# Shaping a minibinder against a HicB family protein

The target is a HicB family protein from Clostridia.

Target sequence: MRNVYPVYFTKTEKNILVEVPDFDILTEGRDMNEAIDMARDAIELKCISMEDDKEDIPDPSRITELDISSGTFAEEGETIVSFVDVDSAEYRRKIDTRTVRRNVALPSWLNYEAGYFAHCI

Starting binder sequence: EELYRLRAEKYEDPDDGEDKWLIAVVDENGEEVAAWDEADMPIKEMLDKAEEEYDSPFVRFFVEPLRKLFR

The predicted pose of the binder on its target:
Amino acid sequence: MRNVYPVYFTKTEKNILVEVPDFDILTEGRDMNEAIDMARDAIELKCISMEDDKEDIPDPSRITELDISSGTFAEEGETIVSFVDVDSAEYRRKIDTRTVRRNVALPSWLNYEAGYFAHCI
Amino acid sequence: EELYRLRAEKYEDPDDGEDKWLIAVVDENGEEVAAWDEADMPIKEMLDKAEEEYDSPFVRFFVEPLRKLFR
Repeated sequence: MRNVYPVYFTKTEKNILVEVPDFDILTEGRDMNEAIDMARDAIELKCISMEDDKEDIPDPSRITELDISSGTFAEEGETIVSFVDVDSAEYRRKIDTRTVRRNVALPSWLNYEAGYFAHCI
Repeated sequence: EELYRLRAEKYEDPDDGEDKWLIAVVDENGEEVAAWDEADMPIKEMLDKAEEEYDSPFVRFFVEPLRKLFR
């Protein structure tokens, strides 16, 4: 799948806060290059997960449908909207992310099993 | 010296139809090294763990606004 999604970028003193309204994704980057990369990676990972679950990928919102002032980070600084291109088919070839995403269910007790993560490396 | 970034995503839990949040930690290489899910613990606890276990200036600047959201 290839598409272009609108993304909110909010610059603060230390970082850039990122929101992808069509997917309800929040992330961050050290600078604009990293913020765009983090947005792209997050959207592509979500798309792969939805494709595997046979879910429909959200269509990109039109700018006129978005209310930037209601964004999660609207009070943290000035927000701009820019578009991020995604290619989930290309991303899938590059990364087997299902193992990493499935670590989502790591309970807090698993952090005592630091050897578990070292063993997986 | 590790440089961590957080990602949070909202999803609809298929078991109960409610919106829930996932928080993942991404390392310098773009790999997810930890994650927590609201299906398993309260969001406040997830944010506490992220700050305690992955202490970074960037993590704090991301977590602070999220605590406002999840009051």

Nothing here is measured; all structures and effects on binding are a model's predictions.

## The second helix and the strands

Problem. Round 1 puts leucine in place of Phe62, a second-helix binder residue resting against the target's Leu26, Thr27, Glu28 and Phe73. How would you rate this mutation?

Solution. Neutral, the prediction suggests, so the starting sequence remains the working design. The binder shifts, and leucine keeps those contacts except Leu26. A smaller hydrophobic side chain apparently suffices.

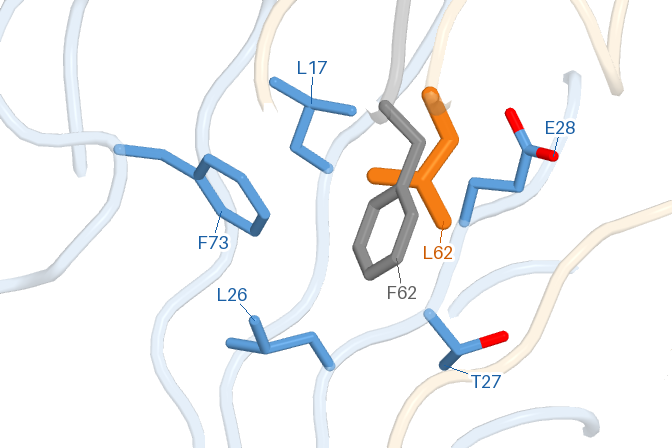
Leucine (orange) in place of the binder's Phe62 (gray), with target Leu17, Leu26, Thr27, Glu28 and Phe73 (blue). In every panel, a dashed line is a polar contact in that particular model; some don't hold up in repeat predictions, and the text doesn't count them.

Problem. The binder's Leu22, on the second strand, has no consistent target partner. Does isoleucine in place of Leu22 improve binding?

Solution. No, it is predicted to be roughly neutral, and leucine stays. Isoleucine finds no partner either, which probably explains the indifference.

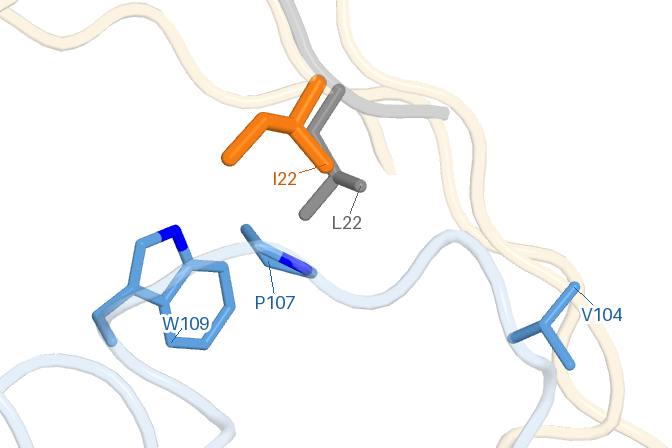
Isoleucine in place of Leu22, with target Val104, Pro107 and Trp109.

Problem. The binder's first-strand Lys10 lies against target Asp24, their backbones hydrogen-bonded, while its second-helix Leu66 touches target Phe73. Gain, loss or no change from leucine in place of Lys10 and serine in place of Leu66?

Solution. A large predicted loss, and both are discarded. The variant cannot be placed reliably on the target, so contacts cannot explain the result or assign blame.

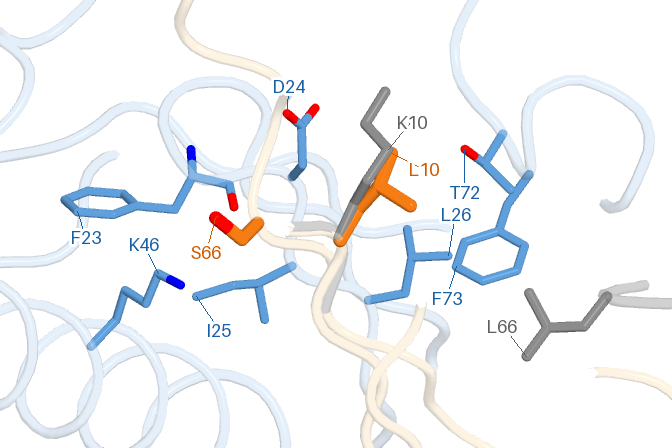
Leucine in place of Lys10 and serine in place of Leu66, overlaid on the earlier pose, with target residues including Asp24 and Phe73.

Problem. Round 4 combines lysine in place of Arg5 with arginine in place of Phe62. The binder's first-strand Arg5 touches target Glu28, Arg30 and Met38 and salt-bridges Glu34; its Phe62 covers target Leu26 through Glu28 and Phe73. Stronger or weaker than the working design?

Solution. Far weaker, as modelled, so neither is kept. Lys5 retains only target Glu34 and Met38. Arg62 salt-bridges target Glu28 but abandons the ring's other partners. Lost hydrophobic packing may outweigh the new charge pair, though either mutation could be responsible.

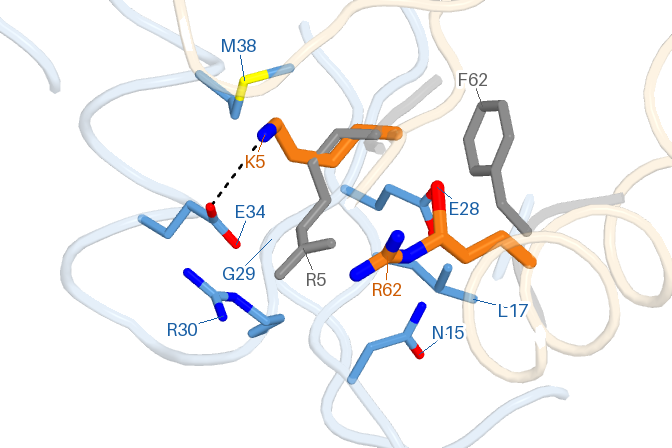
Lysine in place of Arg5 and arginine in place of Phe62, with target residues including Glu28, Glu34 and Met38.

Problem. The binder's second-strand Trp21 leans on target Leu26. Can you determine whether binding rises with histidine in place of Trp21?

Solution. Predicted binding falls, and tryptophan stays. Histidine makes no lasting target contact, probably because its smaller, more polar ring covers a leucine poorly.

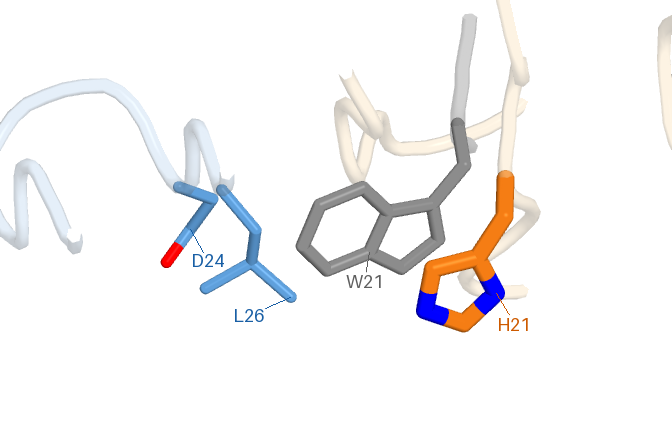
Histidine in place of Trp21, with target Asp24 and Leu26.

## The loops and the first strand

Problem. The binder's Asp40 sits in a loop without a regular target contact. How does serine in place of Asp40 rate?

Solution. Most likely neutral, by prediction, and it is not adopted. Serine also leaves the target alone, so this charge seems to matter little.

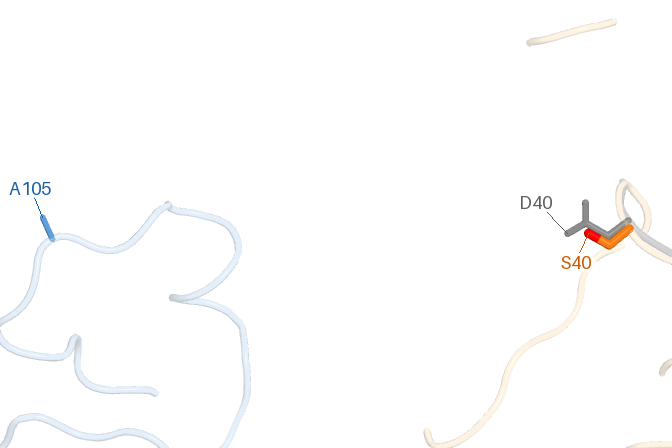
Serine in place of Asp40, with target Ala105.

Problem. The binder's first-strand Ala8 pairs backbones with target Leu26, and its loop residue Glu32 grazes target Leu45. Does methionine in place of both Ala8 and Glu32 improve binding?

Solution. No, computed binding is about level, and the working design stands. Met8 keeps the backbone bond and now packs against target Leu26, while Met32 reaches target Phe117. The binder's Glu9 also approaches target Glu113, and that repulsion might offset the added packing.

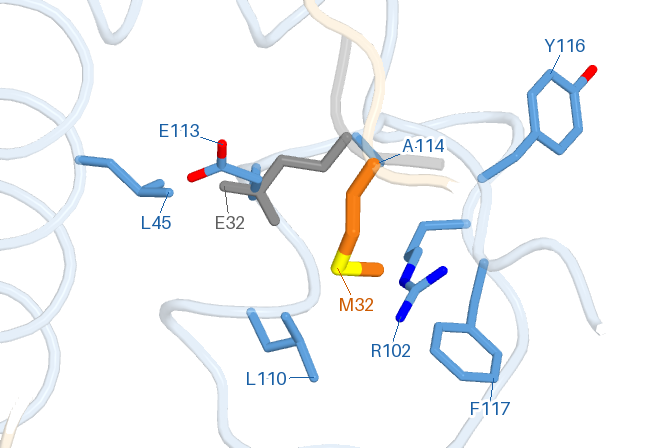
Methionine in place of Glu32, with target residues including Leu45, Glu113 and Phe117.

Problem. The binder's Leu3, in the loop before the first strand, only brushes target Arg30. Gain, loss or no change from aspartate in place of Leu3?

Solution. A predicted gain, and Asp3 enters the working design. It forms a salt bridge with target Arg30, while the binder's Arg5 stops pressing against that same arginine. Giving a positive side chain a negative partner is the likely benefit.

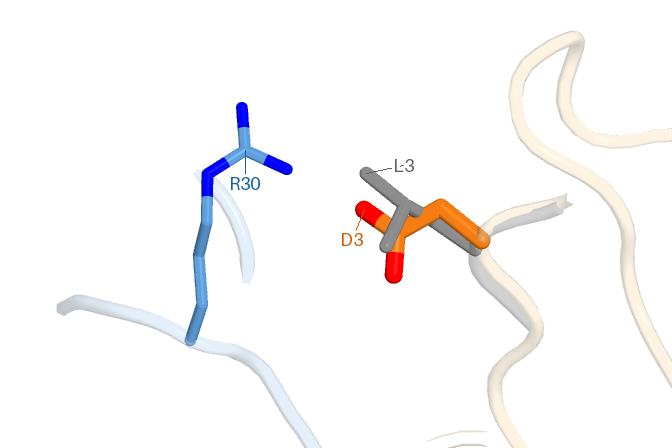
Aspartate in place of Leu3, with target Arg30.

## Along the paired strands and the helix face

Problem. The binder's second-helix Phe61 meets target Lys14 and Asn15. Which better describes the variant with histidine in place of Phe61, stronger or weaker?

Solution. Neither; it is expected to bind equivalently, and phenylalanine remains. Histidine touches the same residues, suggesting that this polar patch accepts either ring.

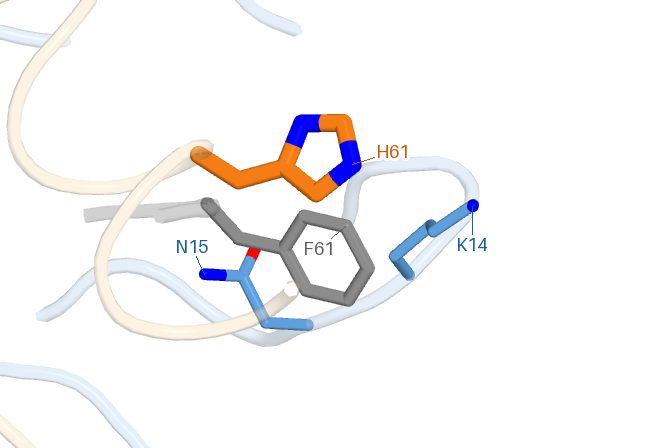
Histidine in place of Phe61, with target Lys14 and Asn15.

Problem. The binder's first-strand Arg7 stretches across target Ile25, Thr27 and Ala42. Does binding rise with leucine in place of Arg7?

Solution. No, it falls in the model, so arginine is retained. Of those partners, leucine reaches only Thr27. Arginine's length seems to supply packing that a shorter, branched side chain cannot, however hydrophobic.

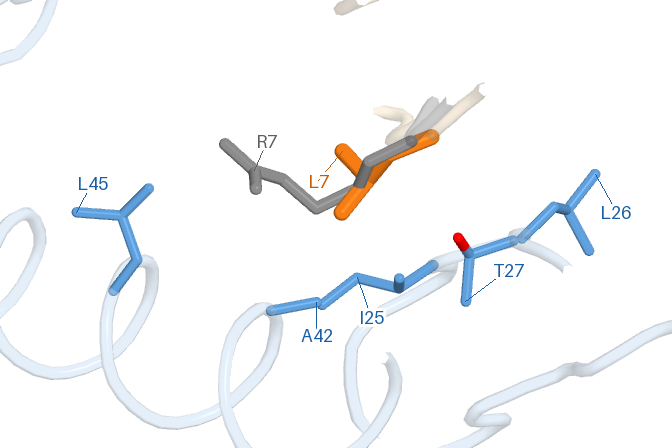
Leucine in place of Arg7, with target residues including Ile25, Thr27 and Ala42.

Problem. Next door, the binder's Leu6 makes backbone hydrogen bonds with target Thr27 and Glu28. What rating would you give arginine in place of Leu6?

Solution. Harmful, the prediction indicates, and it is dropped. Arginine keeps those bonds and adds a salt bridge to target Glu28, but the binder's helix rearranges its contacts, with Phe58 and Phe61 leaving target Asn15. That disturbance may cost more than the bridge earns.

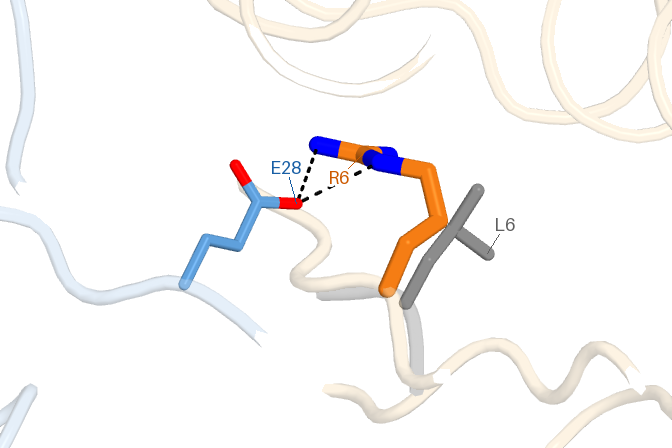
Arginine in place of Leu6, with target Glu28.

Problem. Round 12 puts isoleucine in place of Trp21, which covers target Leu26, and threonine in place of Phe61, which meets target Lys14 and Asn15. Does the pair improve binding?

Solution. No, predicted binding worsens, and both rings stay. Ile21 has no stable target contact, and Thr61 merely skims target Thr12, Lys14, Asn15 and Leu17. Both may be too short, though their effects cannot be separated.

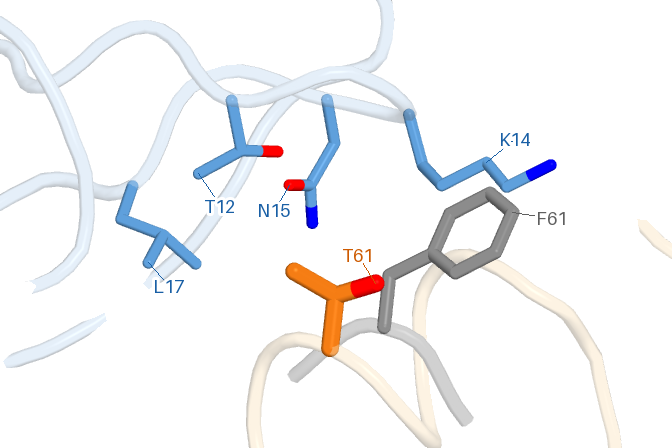
Threonine in place of Phe61, with target Thr12, Lys14, Asn15 and Leu17.

Problem. The binder's first-strand Tyr11 lacks a regular partner, while its second-helix Leu69 touches target Thr72. Gain, loss or no change from aspartate in place of Tyr11 and valine in place of Leu69?

Solution. A computed loss, so neither carries forward. Yet Asp11 salt-bridges target Lys46, and Val69 still touches target Thr72. The contacts do not explain this result.

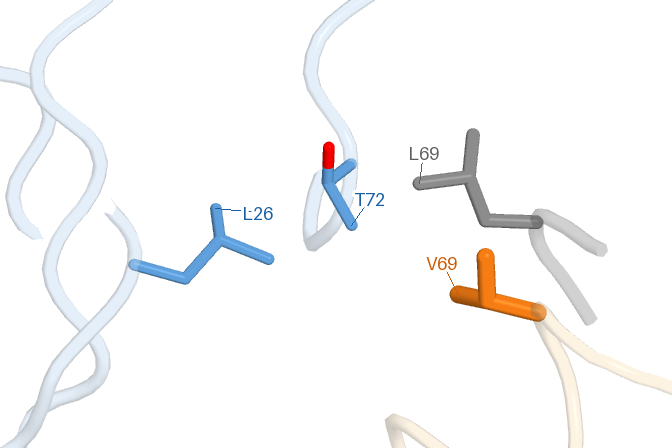
Valine in place of Leu69, with target Leu26 and Thr72.

Problem. Round 14 brings serine in place of Leu6, whose backbone bonds to target Thr27 and Glu28, and leucine in place of Trp21, the partner of target Leu26. Is this a stronger binder or a weaker one?

Solution. A weaker one, by prediction, and it is set aside. Ser6 preserves the backbone bonds, but Leu21 loses hold of target Leu26. This echoes the other Trp21 replacements, although serine may contribute too.

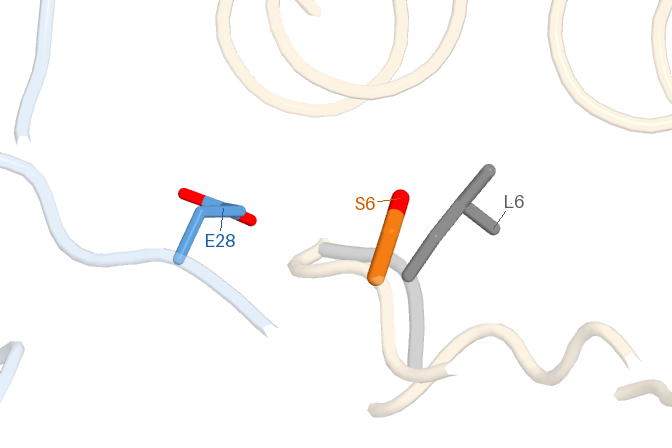
Serine in place of Leu6, with target Glu28.

Problem. The binder's first-helix Lys44 has no persistent target contact; its second-helix Pro65 sits against target Leu17, Phe73 and Glu76. Does binding rise with asparagine in place of Lys44 and valine in place of Pro65?

Solution. Yes, predicted binding rises, and both join the working design. Asn44 finds no partner, and Val65 keeps proline's. Nearby, the binder's Phe61 gains target Thr12, and its Phe62 gains target Leu17. Valine supplies the backbone amide hydrogen that proline lacks and may let the helix settle better, but neither mutation is tested alone.

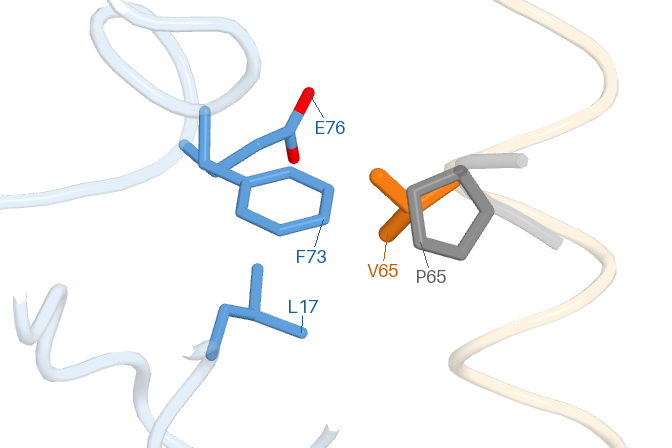
Valine in place of Pro65, with target Leu17, Phe73 and Glu76.

Problem. In this new working design, the binder's Leu22 still has no consistent target partner. How does isoleucine in place of Leu22 rate now?

Solution. Neutral again in the prediction, so leucine stays. The binder shifts, but isoleucine remains unengaged, the probable reason so little changes.

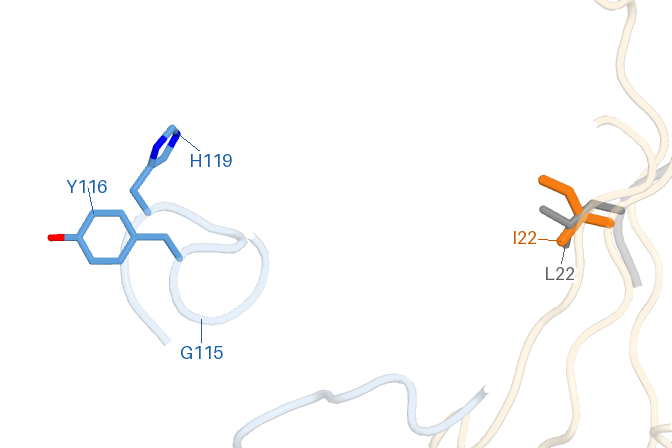
Isoleucine in place of Leu22, with target Gly115, Tyr116 and His119.

## The whole interface

The best design comes from round 15 and is predicted to bind far better than the start. It carries aspartate in place of Leu3, asparagine in place of Lys44 and valine in place of Pro65.

Final binder sequence: EEDYRLRAEKYEDPDDGEDKWLIAVVDENGEEVAAWDEADMPINEMLDKAEEEYDSPFVRFFVEVLRKLFR

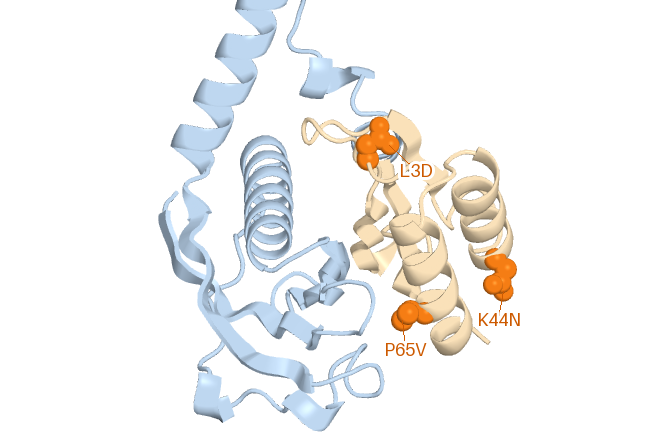
The final complex, with the target pale blue, the binder pale orange and the side chains that differ from the start as orange spheres.

What does this target want? The predictions favor a binder strand whose backbone, at positions 6, 8 and 10, bonds along target Asp24 to Glu28. On that strand, a long Arg7 spans target Ile25, Thr27 and Ala42, while Arg5 and Glu9 pair with target Glu34 and Lys46. An acidic binder residue at position 3, near target Arg30, is favored, although its salt bridge is not among the final model's steady contacts.

They also favor a large ring at binder position 21 over target Leu26, and a hydrophobic helix face against target Leu17 and Phe73. On that helix, position 62 accepts phenylalanine or leucine, position 61 accepts phenylalanine or histidine, and Val65 is preferred to proline, at least alongside Asn44.

The predictions argue against shrinking the binder's Arg7 or Trp21, against replacing its Leu6 with a polar residue and, less certainly, against a charge at position 62. A new salt bridge is no guarantee of better predicted binding: the favored one arises where the old side chain has almost no packing to lose.